# Designing a nanobody against a cupin barrel protein

This site on a Cupin 2 conserved barrel domain-containing protein from Actinomycetes poses a mixed chemical problem. Its strands and loops place isoleucines beside glutamates, lysines and serines, so a binder must cover nonpolar surface while compensating for the water it strips from polar groups.

Target: MDKKSLTAAARQQLKLAASATSGRSSQTLYGGHTHSLRQTLIALTAGQSLAEHETHGEATLQVLTGTLILICGTNEWKGSPGDLLVIPSARHSVKAIDDAVFLLTVAK

Starting nanobody: EVQLVESGGGLVQPGRSLTLSCAASGFLSRYDSVGWYRQAPGKQRELVAAIFRRYTTYADSVKGRFTISRDNAKNSIYLQMNSLRPEDTALYYCAAQRVSESDFYWGQGTQVTVSS

Predicted structure:
Amino acid sequence: MDKKSLTAAARQQLKLAASATSGRSSQTLYGGHTHSLRQTLIALTAGQSLAEHETHGEATLQVLTGTLILICGTNEWKGSPGDLLVIPSARHSVKAIDDAVFLLTVAK
Amino acid sequence: EVQLVESGGGLVQPGRSLTLSCAASGFLSRYDSVGWYRQAPGKQRELVAAIFRRYTTYADSVKGRFTISRDNAKNSIYLQMNSLRPEDTALYYCAAQRVSESDFYWGQGTQVTVSS
């Protein structure tokens, strides 16, 4: 049986990010070579970011804690806890306004 | 690539104020994020304040006491520090980042020491 508390995982992931030199941490909660779906929990301490990436496939970002900005070119979308952001197919990046944790879902 | 030079640090008594300045070489307007970080001896560098486009962020420990600003015309970043406390003692770094990059450009740091 595979059950995970996103609330507990988010708290732990943020602790790991806070102790990391980069201010970032991640953990894949579901996925692997044999799966079409990948879900990764990502924590960013305030002011940290993920550099521009291009996602091949459909992707969403669920904000669990904190406030973040999803950026694509000059466009930006603010995310708060409980928000679901649909990630564009273009190159994008994420910036944490305060300590933030989000669940990234990618379907190949 | 930007070079950043901090100034305005020094020794001050608790409760006093200090203004840090950061001069950027080149066009500061090209950088989406600017900020101030600090590192006390034996601790990791931590965020103090940052501006990302229209959003401003402060560490909880400095909210209401510190104010960050940027002046793109002067290629400068400022930190107004009021009501200083001994725990604010640290080496303060200016930072800038383009949204397309993970890494920050850092200054050399300016020391702030708050003691009675």
């Amino acid at each position: 049986m595979d059950k995970k508390s996103l609330t507990a995982a988010a708290r732990q992931q943020l602790k790991l990010a806070a102790s990391a030199t980069s201010g970032r941490s991640s953990q894949t909660l579901y996925g692997g070579h044999t799966h079409s779906l990948r879900q990764t929990l990502i924590a960013l301490t305030a002011g940290q970011s993920l550099a521009e990436h291009e996602t091949h496939g459909e992707a969403t970002l669920q904000v669990l804690t904190g406030t973040l900005i999803l950026i694509c070119g000059t466009n930006e979308w603010k995310g708060s806890p409980g928000d679901l952001l649909v990630i564009p197919s273009a190159r994008h990046s994420v910036k944490a306004i305060d300590d933030a944790v989000f669940l990234l879902t990618v379907a190949k | 690539e930007v070079q950043l030079v901090e100034s305005g640090g020094g020794l001050v008594q608790p409760g006093r104020s200090l203004t840090l300045s950061c001069a950027a070489s080149g066009f500061l307007s090209r950088y989406d994020s600017v900020g101030w970080y600090r590192q006390a001896p034996g601790k990791q560098r931590e965020l103090v304040a940052a501006i990302f486009r229209r959003y401003t962020t402060y560490a909880d420990s400095v909210k209401g006491r510190f104010t960050i600003s940027r002046d793109n015309a002067k290629n400068s970043i400022y930190l107004q520090m009021n009501s200083l406390r001994p725990e604010d003692t640290a080496l303060y770094y200016c930072a800038a980042q383009r949204v397309s990059e993970s890494d920050f450009y850092w200054g050399q740091g300016t020391q702030v020491t708050v003691s009675s």

All structures and binding outcomes here are computed, not measured. Numbering runs sequentially along each chain, without an antibody scheme. The starting nanobody is the first working design.

## Y to T at position 55, S to G at 100, S to D at 102

This mutant is predicted to impair binding severely. In the working design, CDR2's Y55 lies against target I69 and I97 and hydrogen-bonds to target E76. In CDR3, S100 touches target E52 and S102 bonds to the target's A51 backbone. The mutant has no reliable pose, and no single mutation can be blamed from this result.

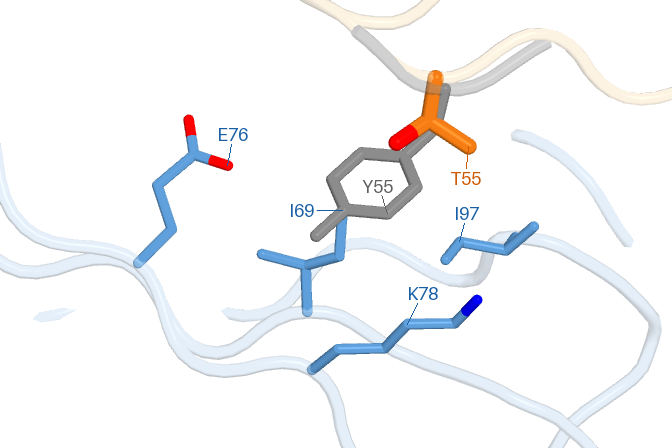
Y to T at position 55 near target I69, E76, K78 and I97, with the old side chain gray, the new one orange and target residues blue. Dashes in these pictures mark polar contacts in a single prediction; a bond that most other predictions lack is treated as absent in the text.

## T to W at position 57, E to Y at 101

Predicted affinity is essentially unchanged, and neither mutation is kept. W57 trades threonine's packing and backbone hydrogen bond at target I97 for contact with target A46 and D98, while Y101 finds no steady partner. New CDR3 contacts may offset the framework's lost contacts with target S19 and A46.

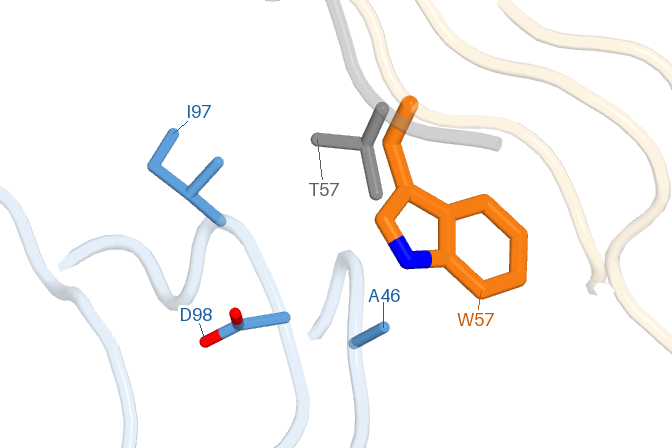
T to W at position 57, with target A46, I97 and D98.

## R to W at position 53

Tryptophan here is expected to reduce affinity. CDR2's R53 forms a salt bridge with target E76, which a neutral ring cannot reproduce. That loss is a plausible cause, though the mutant's pose is uncertain.

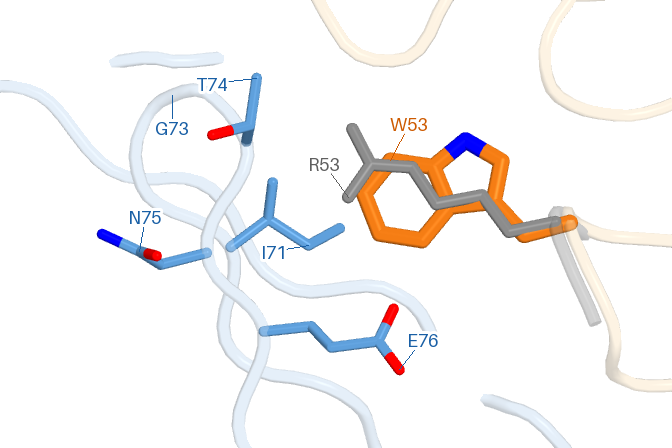
R to W at position 53, with target I71 and G73 through E76.

## Y to T at position 55

With this mutation alone, predicted affinity decreases sharply, and no dependable pose emerges. Threonine retains a hydroxyl but is probably too short to span target I69 and I97 or reach target E76 as tyrosine does.

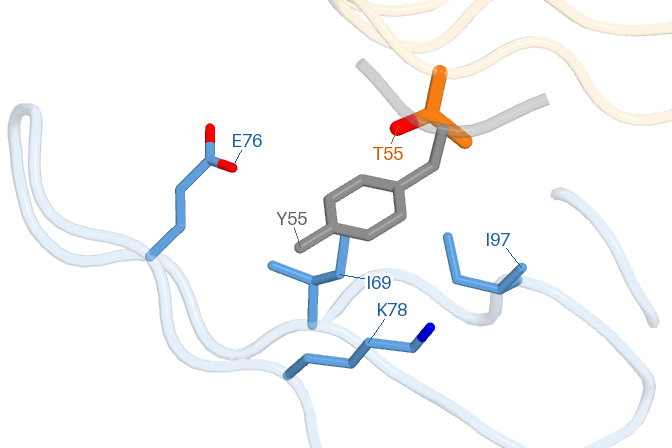
Y to T at position 55, beside target I69, E76, K78 and I97.

## R to E at position 54

This charge reversal is predicted to impair binding. Binder R54 also pairs with target E76, so glutamate probably turns attraction into repulsion. The mutant cannot be placed well enough to confirm that.

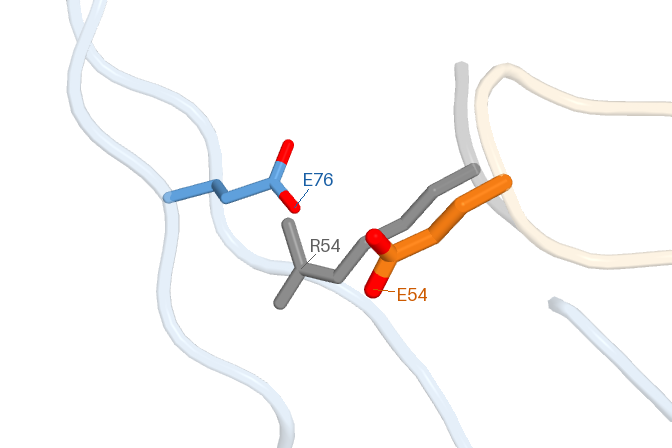
R to E at position 54, with target E76.

## T to N at position 57, V to I at 99, F to N at 104

Predicted affinity holds about level, and the working design stands. N57 preserves threonine's contacts with target I97, and I99 extends valine's packing from target I71 to S93 and K95. N104 gives up phenylalanine's faint contacts, while binder D103 gains a salt bridge with target R24. The added contacts bring no clear net benefit.

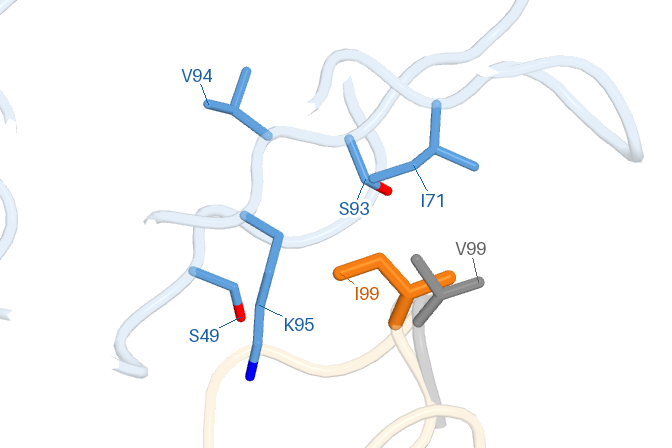
V to I at position 99, with target I71, S93 and K95.

## T to L at position 57, E to V at 101

The pair is predicted to improve binding and enters the working design. L57 still rests against target I97 but loses the backbone hydrogen bond. V101, like the glutamate before it, only grazes target S49 and A51. The benefit may be indirect: framework Y37 gains a bond to the target's G47 backbone, and binder V99 now reaches target K95.

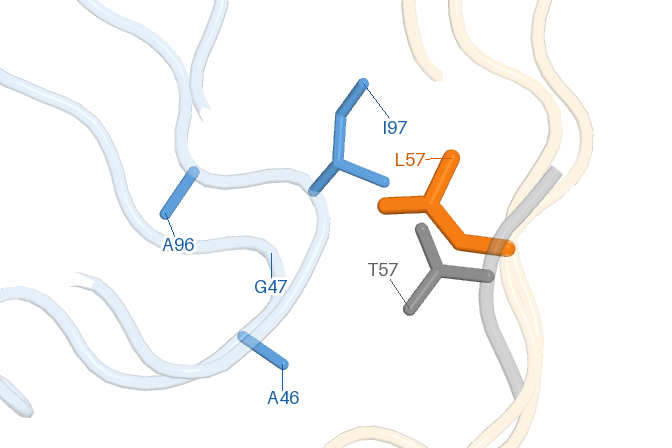
T to L at position 57, with target A46, G47, A96 and I97.

## R to Y at position 54, V to M at 101, F to Y at 104

This combination is expected to reduce affinity greatly, and its pose is unresolved. Binder V101 and F104 only brush the target beforehand, so losing the salt bridge from R54 to target E76 is the readiest explanation, although the other mutations may contribute.

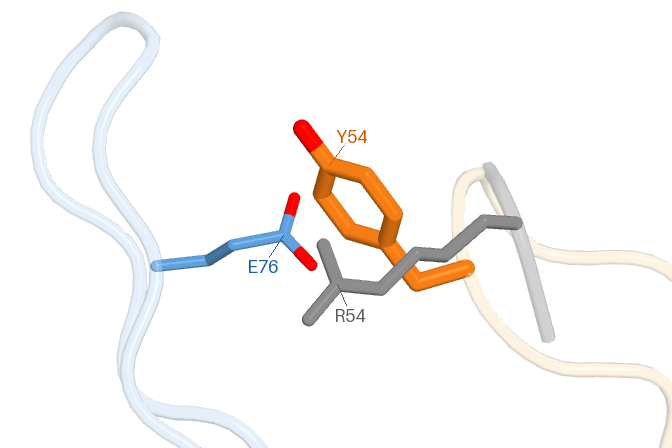
R to Y at position 54, laid onto the earlier design's pose, with target E76.

## S to G at position 100, S to D at 102

Predicted affinity decreases. D102 turns a marginal contact into a salt bridge with target R24 and a bond to the target's A51 backbone. G100 keeps its backbone bond with target E52 but loses the packing there, and binder V99 slips off target K95. Lost packing, glycine's flexibility or the cost of desolvating aspartate may outweigh the new bonds.

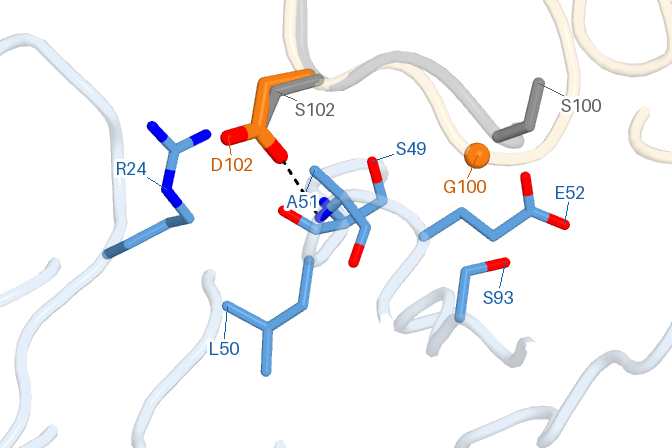
S to D at position 102 and S to G at 100, with target R24, A51 and E52.

## Q to E at position 97, S to M at 102

These CDR3 mutations are predicted to impair binding. Binder Q97 hydrogen-bonds to target S49 and K95; E97 keeps the first bond and makes the second a salt bridge. M102 adds packing along target S49, L50 and A51. Binder V99, however, loses target I71, which may cost more than these contacts return.

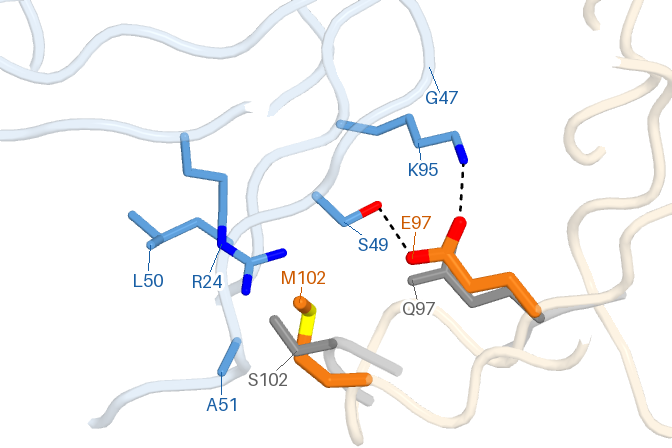
S to M at position 102 and Q to E at 97, with target S49, L50, A51 and K95.

## F to L at position 52, L to T at 57, V to N at 99

Predicted affinity increases, and all three are carried forward. Binder L52 meets target G47 and I97, whereas phenylalanine covered target I69, I71 and K95. The return to T57 restores the bond to the target's I97 backbone, and N99 replaces nonpolar packing with hydrogen bonds to target E52 and S93.

Around them, binder D32 gains a salt bridge with target K95, binder R53 reaches target I71, and binder Y55 reaches target K78. Binder Y37 loses its bond to target G47, and binder S100 releases target E52. The gain may reflect this broad rearrangement and cannot be assigned to one mutation.

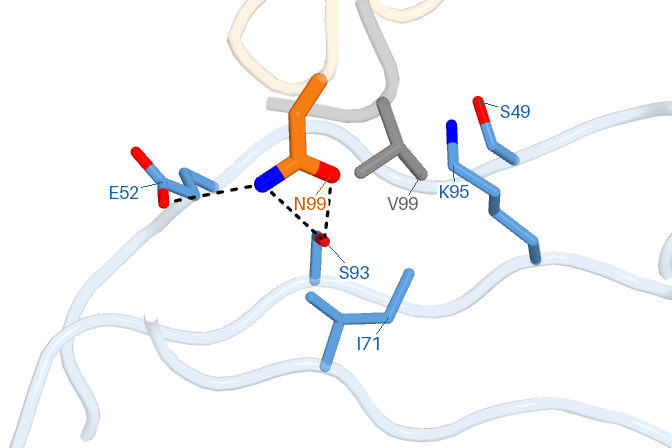
V to N at position 99, with target E52, I71, S93 and K95.

## Y to T at position 55, Q to N at 97, N to R at 99

A steep fall in predicted affinity follows, with no trustworthy pose. The mutant removes the ring lying across target I69, K78 and I97 and alters the CDR3 amides that bond to target S49, K95, E52 and S93. T55 was very costly alone and may be explanation enough.

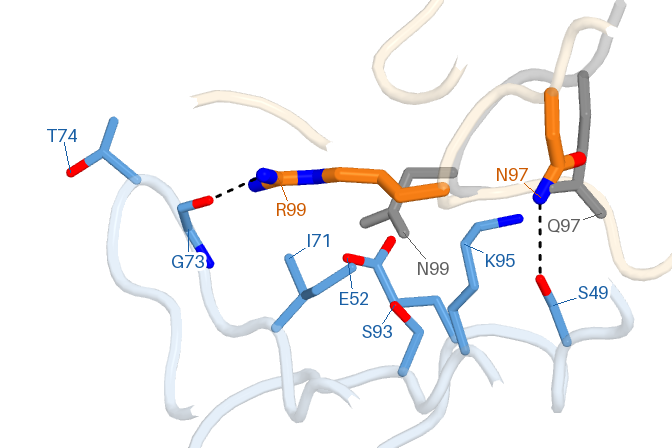
N to R at position 99 and Q to N at 97, with target S49, E52, S93 and K95.

## D to G at position 32, Y to I at 55

Together these are expected to reduce affinity markedly. Glycine removes CDR1's salt bridge with target K95. Isoleucine is hydrophobic but lacks both tyrosine's hydroxyl and the flat face it offers target I69, K78 and I97. Either loss could matter, and the mutant's placement is uncertain.

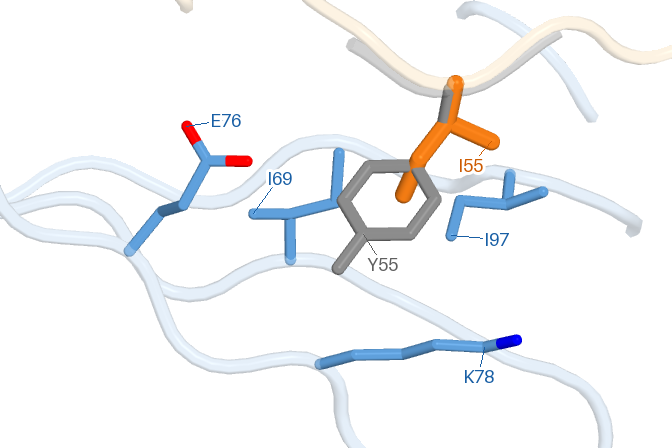
Y to I at position 55, laid onto the earlier design's pose, with target I69, E76, K78 and I97.

## R to K at position 98

Lysine is expected to enhance affinity and joins the working design. Neither side chain at this CDR3 position touches the target steadily. Binder D32 and R53 gain packing against their salt-bridge partners, target K95 and E76, which suggests an indirect effect on how the loops sit.

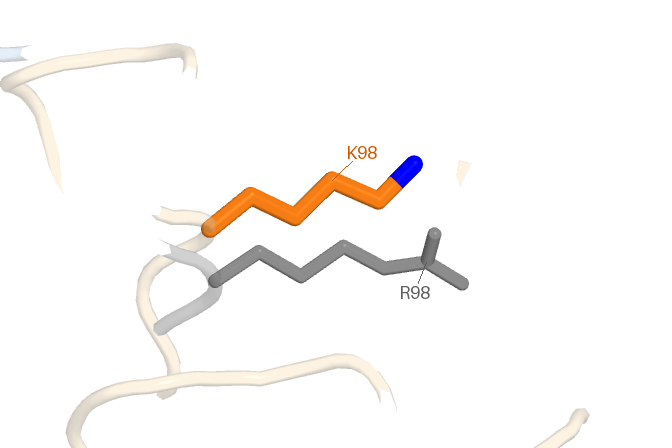
R to K at position 98, with no target residue close enough to be drawn.

## Y to F at position 55, S to N at 100

Predicted affinity decreases steeply. F55 keeps the packing against target I69, K78 and I97, and position 100 stays peripheral. Binder Y37 loses a hydrogen bond to target Q48, while binder R54 gains packing on target E76. These modest shifts do not explain so large a drop. Tyrosine's hydroxyl may matter, but N100 could also be responsible.

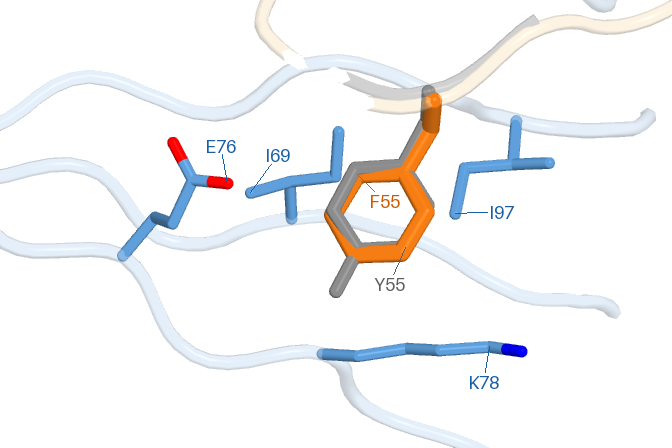
Y to F at position 55, with target I69, E76, K78 and I97.

## S to R at position 100, S to Y at 102, F to I at 104

This mutant is predicted to impair binding greatly. R100 meets target E52, and Y102 covers target R24, L50 and A51 but forfeits serine's bond to the A51 backbone. I104 loses most of phenylalanine's contact with target G47 and Q48. Binder Q97 no longer bonds to target K95, and binder D32 and R53 lose packing, so the bulkier loop may unsettle the wider interface.

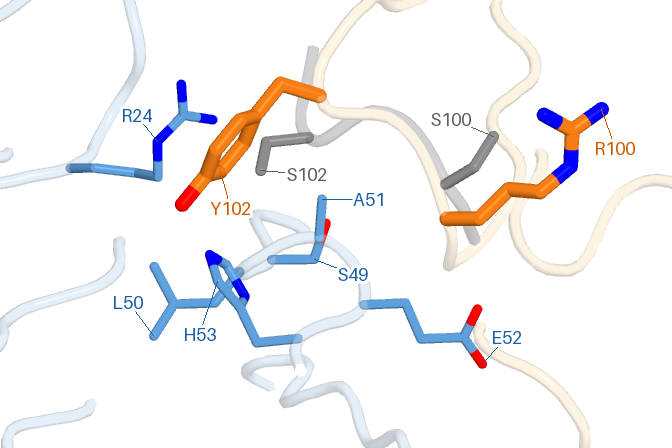
S to Y at position 102 and S to R at 100, with target R24, L50, A51 and E52.

## The resulting design and what the target favors

The best design carries F to L at position 52, R to K at 98, V to N at 99 and E to V at 101. Its predicted binding is far better than the starting nanobody's, and its interface is modelled with confidence.

Final nanobody: EVQLVESGGGLVQPGRSLTLSCAASGFLSRYDSVGWYRQAPGKQRELVAAILRRYTTYADSVKGRFTISRDNAKNSIYLQMNSLRPEDTALYYCAAQKNSVSDFYWGQGTQVTVSS

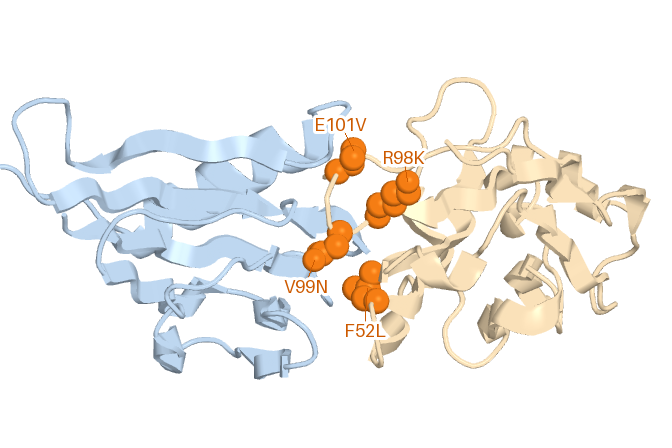
The final complex, with the target pale blue, the binder pale orange and side chains that differ from the start as orange spheres.

The predictions most clearly favor tyrosine at binder position 55, lying across target I69, K78 and I97. Every mutant lacking it fares far worse, though only threonine is tested alone. They also favor matched charges, with arginines at 53 and 54 for target E76 and, less certainly, aspartate at 32 for target K95. Lysine at 98 appears to help indirectly.

Combined mutations support leucine at 52, valine at 101 and neutral hydrogen-bonding side chains: binder Q97 for target S49 and K95, binder N99 for target E52 and S93, and binder S102 for the target's A51 backbone. Position 57 appears tolerant, with threonine supplying a bond to the target's I97 backbone.

The predictions argue against replacing binder Y55, removing either CDR2 arginine or loading positions 100 and 102 with bulk. Added salt bridges or packing do not reliably raise predicted affinity when existing contacts are lost alongside them.